The starting design is an antibody Fv set against a bacterial DUF6922 domain-containing protein. Its heavy chain covers a loop near the target's N-terminus and the neighbouring helix, while its light chain meets the edge of that site and a second loop later in the sequence.

Target sequence: MQLSNTAFWDVDMAKMDEDQHADFIIARVFQYGLMSDIKAVIKHYDAQTINQALKNYRGLNRQTVNFAKVLGYL

Starting Fv: VH: EVKLEESGAELVRPGASVTLSCAASGYSFTDFPLHWVKQPPVGGLEWIGTLSPSSGNTAYNQNFKGRATLTADKSSSTAYMELRSLTSEDSAVYYCTRPDLSRVESHWTPAIHYWGQGTSVTVSS VL: DIQMTQSPSSLSASLGGKVTITCQSSQDVNLNLGWYQHKPGKGPRLLIHYADTLQPDIPSRFSGSGSGRDYSFSISNLEPEDTATYYCLQNDGPPLTFGAGTKLELK

Backbone model:
């Protein structure tokens, strides 16, 4: 999965585990990522994984929650 | 034990440049970015920027863009910050810091966790 | 940039007492807020991350709360070692921004 560094100013992207840290990756990309990053996440993870990640993430801003609802993940 | 050891105090003239170092130990240097933070004698702390040792990618606070340069040497596990065109307003203590990803009950989240002891820079007028 | 307004700027308090420090952000920081203790000659020490999560080695007399733009930090059962400057930090987005700090002195 190829992501820009736009959403990851405070972590090393090369050391993120796509399975272990999926909730963090999905939430950061939905909240701060480029549209290309969002497309990459949607392609890589299934809808159930995205739904669970966003549903359980405490710190989503309102804009991200609304965006996710429009796309059908929340 | 994670340790960030910063270089010693600096006394420099206005207009000069200074390079500060931060030697990391107790973890794999390329696994985490390093941030730099300014503590002026008066006022609060100010974030300068971040560097990923693995990729070389940087991000800077706009207030320091063009004057600060962050680099790293993987072979010595050491991060560097160069500040150019120093003025008396640059007199401060400078910290290097490292984040950590930690599990809060429901998900992973980052926090700025490890800090060096700080390097004092004095710009003589 | 997200501005953090921390108050008060200084406090004097008695051993065994309780103090509360607040930070207000110029926009929602979505729980991405940490509290730090800073003593002269040392780097800041993380006490609480994600608004309310206590670091493993930090005594439970330290606590944090809040959401949105309004966050609070409290120390109960004050001990002499609590003399320090305390800062909040938002990590909701770059640039990372700090409160101006609160100097705490025990009498």
């Amino acid at each position: 999965m190829q992501l820009s560094n736009t959403a990851f100013w405070d972590v090393d992207m090369a050391k993120m585990d796509e399975d272990q840290h999926a909730d963090f990756i999905i939430a950061r990309v939905f909240q701060y990522g480029l549209m290309s990053d969002i497309k990459a996440v949607i392609k890589h993870y299934d809808a159930q994984t995205i739904n669970q990640a966003l549903k359980n993430y405490r710190g989503l801003n309102r804009q991200t929650v609304n965006f996710a609802k429009v796309l059908g993940y929340l | 034990e994670v340790k960030l050891e910063e270089s010693g105090a600096e006394l420099v003239r206005p207009g000069a440049s200074v390079t500060l170092s931060c030697a990391a130990s107790g973890y794999s240097f390329t696994d985490f970015p390093l941030h730099w933070v300014k503590q002026p004698p008066v006022g609060g702390l100010e974030w300068i920027g971040t560097l990923s040792p693995s990729s070389g990618n940087t991000a800077y606070n706009q207030n320091f863009k063009g004057r600060a340069t962050l680099t790293a040497d993987k072979s010595s596990s050491t991060a560097y910050m160069e500040l150019r065109s120093l003025t008396s307003e640059d007199s401060a203590v400078y910290y290097c810091t490292r984040p950590d990803l930690s599990r809060v009950e429901s998900h992973w989240t980052p926090a700025i966790h490890y800090w060096g002891q700080g390097t004092s820079v004095t710009v003589s007028s | 940039d997200i501005q953090m307004t921390q108050s008060p700027s200084s406090l004097s308090a008695s051993l065994g007492g309780k103090v509360t420090i607040t930070c207000q952000s110029s926009q929602d920081v979505n729980l991405n807020l940490g509290w730090y203790q800073h003593k002269p000659g040392k780097g800041p020490r993380l006490l609480i991350h994600y608004a309310d999560t206590l670091q493993p080695d930090i005594p439970s007399r330290f606590s944090g709360s809040g959401s949105g733009r309004d966050y609070s930090f409290s120390i109960s059962n004050l001990e002499p070692e609590d003399t320090a400057t305390y800062y909040c930090l938002q990590n909701d987005g770059p640039p990372l921004t700090f409160g101006a700090g609160t100097k705490l002195e025990l009498k």

Numbering runs sequentially along each chain rather than following an antibody scheme. All structures and binding outcomes here are computed, not measured.

The first trial is heavy-chain p.Trp108Tyr, in CDR-H3. The tryptophan rests against target Gln20 and His21 and makes hydrogen bonds involving the backbone with Gln20 and Tyr57. Compared with the starting design, the mutation is predicted to reduce affinity, so it is dropped. The variant cannot be placed reliably on the target. Tyrosine probably fails to reproduce the indole's broad surface and hydrogen-bond geometry.

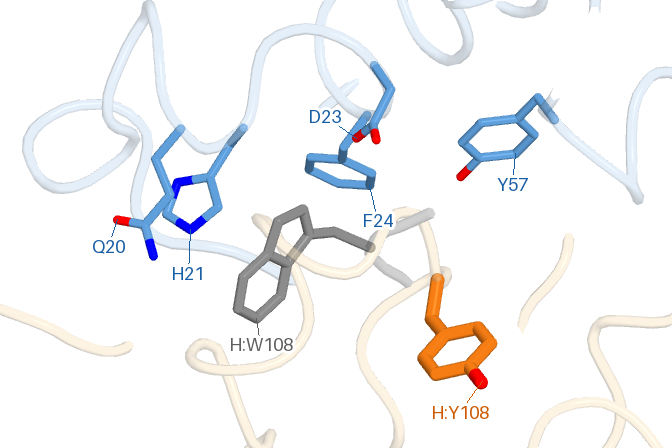
Heavy-chain p.Trp108Tyr overlaid on the earlier pose, with the old side chain gray, the new one orange, and target Gln20, His21, Asp23, Phe24 and Tyr57 blue. In every panel, a dashed line is a polar contact in that particular model; some don't hold up in repeat predictions, and the text doesn't count them.

Heavy-chain p.Thr30Ser changes a CDR-H1 residue that only grazes target Asp12 and Lys15. It is predicted to be neutral for binding, and the starting design remains the current lead. Serine still brushes Asp12, so the missing methyl group apparently contributes little.

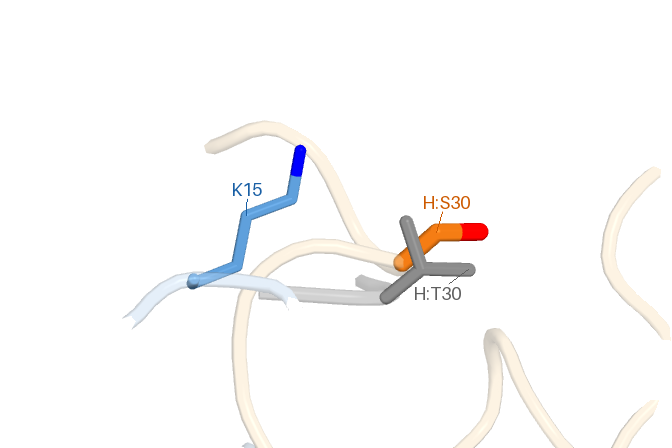
Heavy-chain p.Thr30Ser beside target Lys15.

Next comes heavy-chain p.Ser54Gly/light-chain p.Pro94Val. The CDR-H2 serine hydrogen-bonds to target Asp12, and the CDR-L3 proline lies against target Trp9. According to the prediction, the pair makes the binder worse at holding the target, and neither mutation is kept. No dependable binding mode emerges. Losing the hydroxyl or loosening the loops could be responsible, but the two mutations cannot be separated.

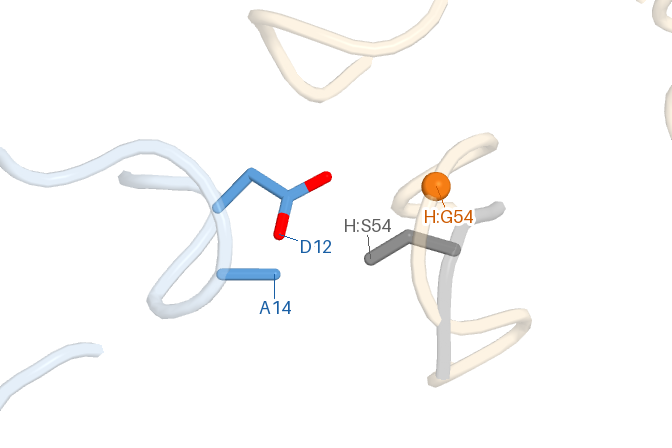
Heavy-chain p.Ser54Gly with target Asp12 and Ala14.

Heavy-chain p.Asp31Gln replaces a CDR-H1 residue that forms a salt bridge with target Lys15. From what the model says, it likely diminishes binding, so the aspartate stays. The variant's position on the target is uncertain. Glutamine can hydrogen-bond but is uncharged, which suggests that the charge pairing matters.

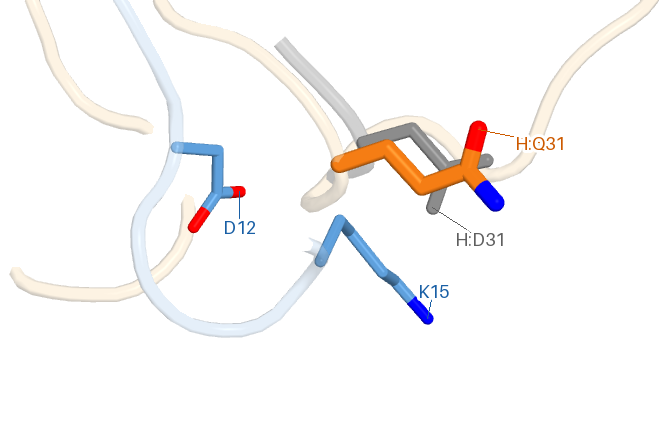
Heavy-chain p.Asp31Gln near target Asp12 and Lys15.

Heavy-chain p.Pro110Val alters a CDR-H3 residue seated against target Asp10 and Phe24. The variant is expected to gain affinity and becomes the current lead. Valine keeps both contacts and adds target Val11. Elsewhere, heavy-chain Phe32 now meets target Lys15, and light-chain Leu96 meets target Trp9. The branched side chain plausibly fills this largely nonpolar spot better than the proline ring.

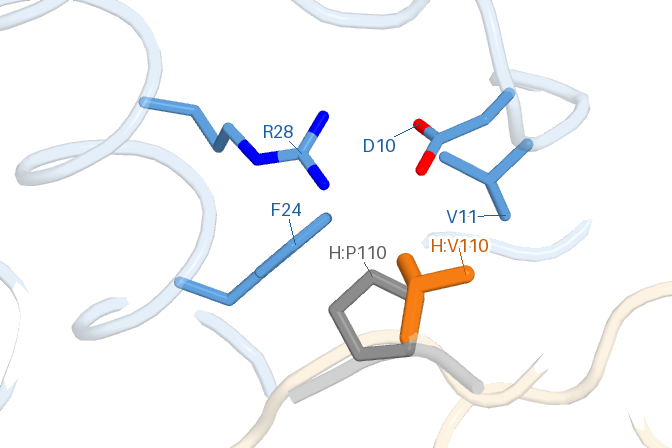
Heavy-chain p.Pro110Val among target Asp10, Val11, Phe24 and Arg28.

Heavy-chain p.Phe32Met/light-chain p.Pro94Ser changes residues touching target Lys15 and Trp9, respectively. Compared with the current lead, the pair is predicted to reduce affinity sharply and is discarded. The model finds no convincing placement. Both mutations trade a ring for a more flexible residue, but either could account for the drop.

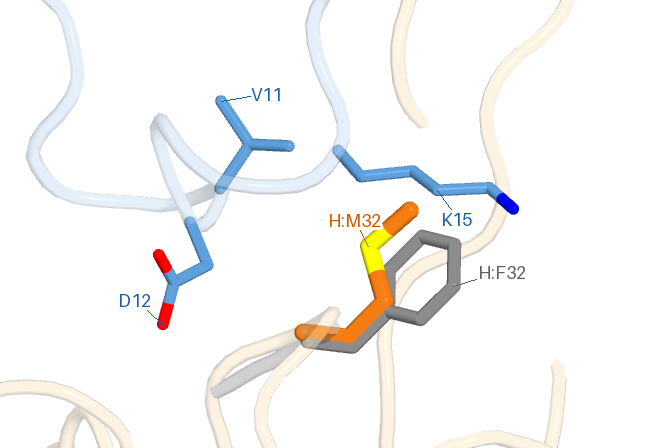
Heavy-chain p.Phe32Met superimposed on the earlier pose, with target Val11, Asp12 and Lys15.

Light-chain p.Asp52Arg reverses the charge of a CDR-L2 residue salt-bridged to target Arg58. It is predicted to be strongly detrimental to binding and is not kept. The resulting complex is too uncertain to read contacts from. The likely cause is that an attraction has become a repulsion between two arginines.

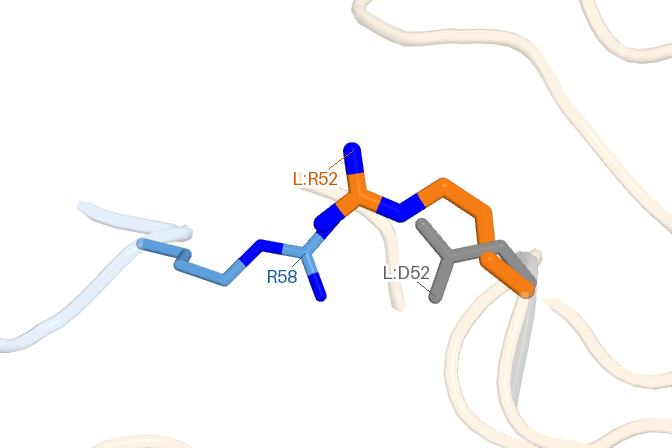
Light-chain p.Asp52Arg laid over the earlier pose, next to target Arg58.

Heavy-chain p.Pro33Asn sits in CDR-H1, where the proline leans on target Val11 and Asp12. According to the prediction, it makes the binder much better at holding the target, and this variant takes over as the current lead. Asparagine retains both contacts and hydrogen-bonds to the Asp12 backbone. Heavy-chain His35 also bonds to the backbone of target Asp10, and heavy-chain Trp108 reaches target Phe24. Proline has no hydrogen-bond donor, so an amide probably suits the exposed backbone of this target loop far better.

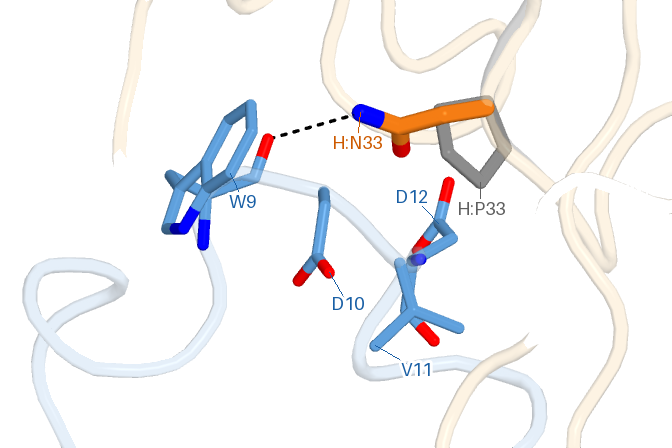
Heavy-chain p.Pro33Asn along target Trp9, Asp10, Val11 and Asp12.

Light-chain p.Gly93Met adds a side chain at a CDR-L3 position that just skims target Trp9. From what the model says, it likely has no real effect on binding, and the current lead stands. Methionine makes only glancing contact with target Trp9 and Tyr32. Heavy-chain Asn33 picks up target Asp10, while heavy-chain Trp108 loses target Phe24. There seems to be room here, but little reward for filling it.

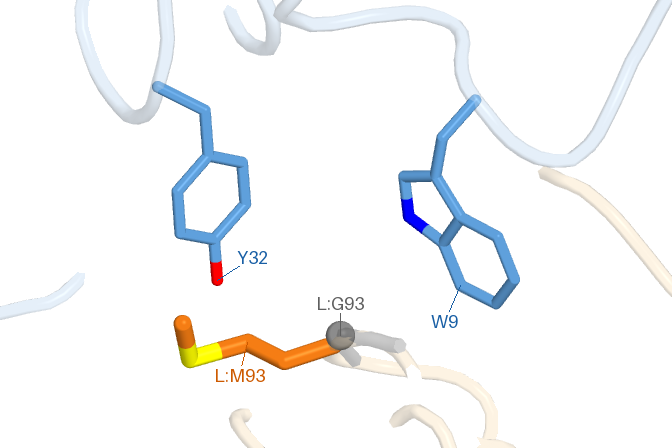
Light-chain p.Gly93Met near target Trp9 and Tyr32.

Heavy-chain p.Phe32His/p.Ser106Asn changes the ring against target Lys15 and a CDR-H3 serine bonded to the backbone of target Asn56. The variant is expected to gain affinity, and both mutations enter the current lead. His32 only brushes target Asp12, and Asn106 only brushes target Asp23 and Asn56. Heavy-chain Asn33 adds contact with target Asp10, while heavy-chain His35 loses its hydrogen bond. These contacts do not explain the gain, and neither mutation can be credited alone.

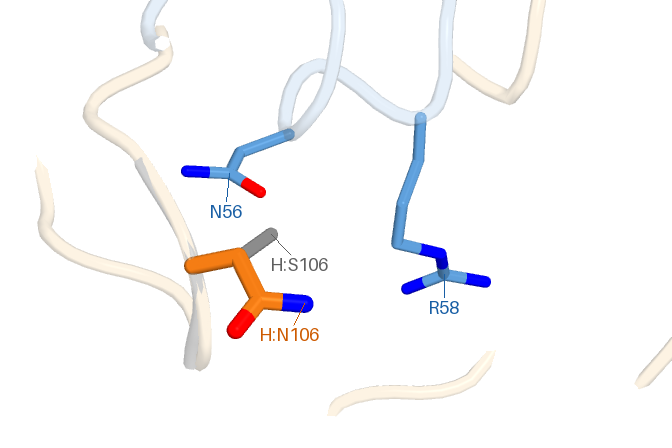
Heavy-chain p.Ser106Asn with target Asn56 and Arg58.

Heavy-chain p.Asn106Leu replaces that asparagine at the fringe of target Asp23 and Asn56. It is predicted to preserve affinity, and the current lead keeps asparagine. Leucine settles against Asn56. On the heavy chain, His35 regains its bond and Pro99 meets target Val11, but Leu101 loses Val11 and Trp108 loses target Phe24. These shifts may simply cancel out.

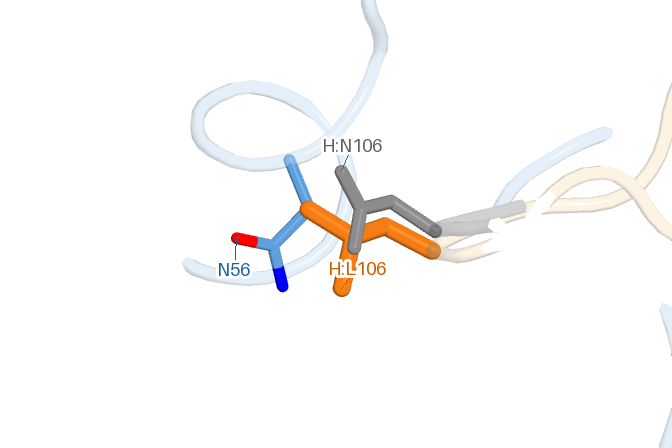
Heavy-chain p.Asn106Leu beside target Asn56.

Next is heavy-chain p.Thr30Ser/p.Asn33Pro. The threonine grazes target Asp12, while the asparagine, in the current lead, bonds to the backbone of target Trp9 and touches Asp10 and Val11. The pair is predicted to be highly detrimental to binding and is set aside. Proline contacts target Val11 and Asp12 without a hydrogen bond, serine still grazes Asp12, and heavy-chain Asn106 moves onto target Asn56. Since p.Thr30Ser alone looked neutral earlier, losing the asparagine is the probable cause.

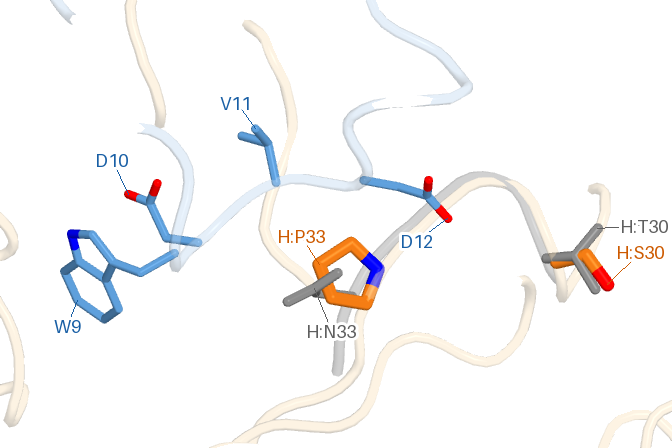
Heavy-chain p.Thr30Ser/p.Asn33Pro with target Trp9, Asp10, Val11 and Asp12.

Heavy-chain p.Val110Leu enlarges the side chain nestled against target Asp10, Val11 and Phe24. According to the prediction, it makes the binder worse at holding the target, so valine stays. Leucine touches the same residues, so the contacts alone give no explanation. Shape may decide it, with valine fitting better than either proline or the longer leucine.

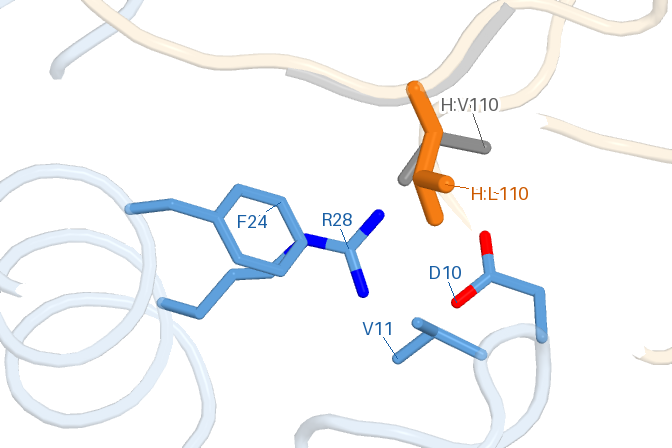
Heavy-chain p.Val110Leu among target Asp10, Val11, Phe24 and Arg28.

Light-chain p.Tyr50Asp changes a CDR-L2 residue that lies along target Arg58 and hydrogen-bonds to the backbone of target Gly59. From what the model says, it likely diminishes binding greatly, and it is dropped. Only a backbone hydrogen bond with Arg58 is seen in its place. A negative charge beside arginine sounds attractive, but aspartate apparently cannot replace the ring's surface and reach.

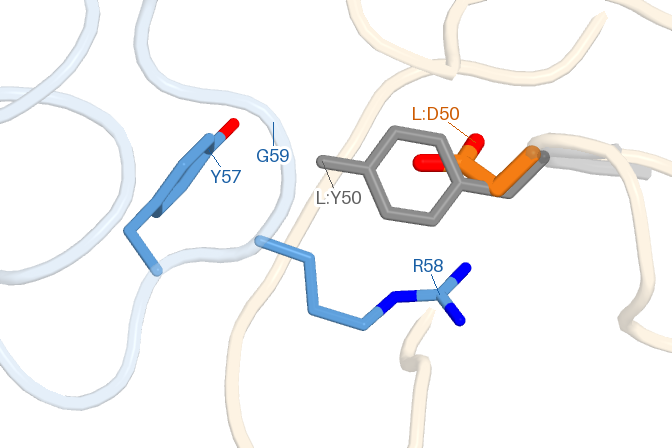
Light-chain p.Tyr50Asp with target Tyr57, Arg58 and Gly59.

Light-chain p.Gly93Val/p.Pro94Glu changes two neighbours of target Trp9, the glycine skimming it and the proline resting on it. The variant is expected to keep the current lead's affinity and is not adopted. Valine contacts target Tyr32, and glutamate maintains contact with Trp9. On the heavy chain, Trp47 gains target Trp9 and Leu101 gains target Met16, while Trp108 loses target Phe24. Proline therefore seems dispensable here, at least alongside Val93.

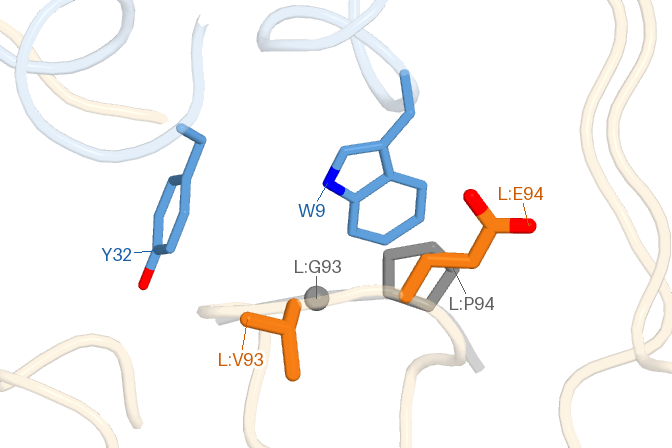
Light-chain p.Gly93Val/p.Pro94Glu near target Trp9 and Tyr32.

The best design overall carries heavy-chain p.Phe32His/p.Pro33Asn/p.Ser106Asn/p.Pro110Val with an unchanged light chain. It has a confidently modelled interface and is predicted to bind far better than the starting design.

Final Fv: VH: EVKLEESGAELVRPGASVTLSCAASGYSFTDHNLHWVKQPPVGGLEWIGTLSPSSGNTAYNQNFKGRATLTADKSSSTAYMELRSLTSEDSAVYYCTRPDLSRVENHWTVAIHYWGQGTSVTVSS VL: DIQMTQSPSSLSASLGGKVTITCQSSQDVNLNLGWYQHKPGKGPRLLIHYADTLQPDIPSRFSGSGSGRDYSFSISNLEPEDTATYYCLQNDGPPLTFGAGTKLELK

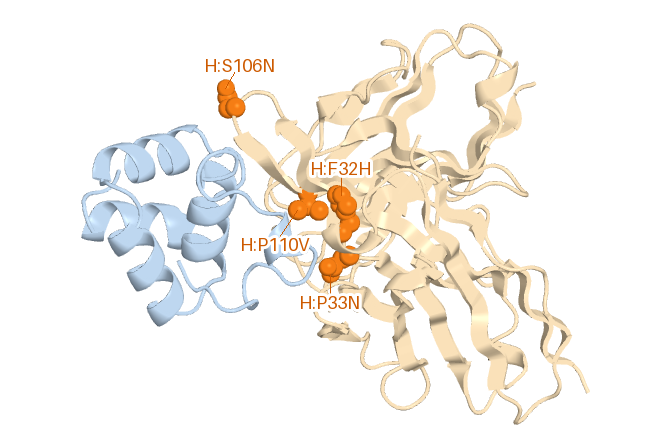
The whole final complex, with the target pale blue, the binder pale orange and the side chains that differ from the start as orange spheres.

For this target, the predictions favor asparagine at heavy-chain 33 to hydrogen-bond with the backbone of the target's Trp9 to Asp12 loop, compact valine at heavy-chain 110 against target Val11 and Phe24, and tryptophan at heavy-chain 108 beside target Gln20 and His21. They also favor acidic partners for two of the target's basic residues: heavy-chain Asp31 for Lys15, and light-chain Asp52 for Arg58, with light-chain Tyr50 alongside.

Heavy-chain 30 and 106 and light-chain 93 look tolerant, while heavy-chain 32 and 54 and light-chain 94 were only changed in pairs and remain less certain. On the heavy chain, the predictions argue against proline at 33, leucine at 110, tyrosine at 108 and neutralizing Asp31. On the light chain, they argue against shrinking Tyr50 to aspartate or placing a positive charge opposite target Arg58.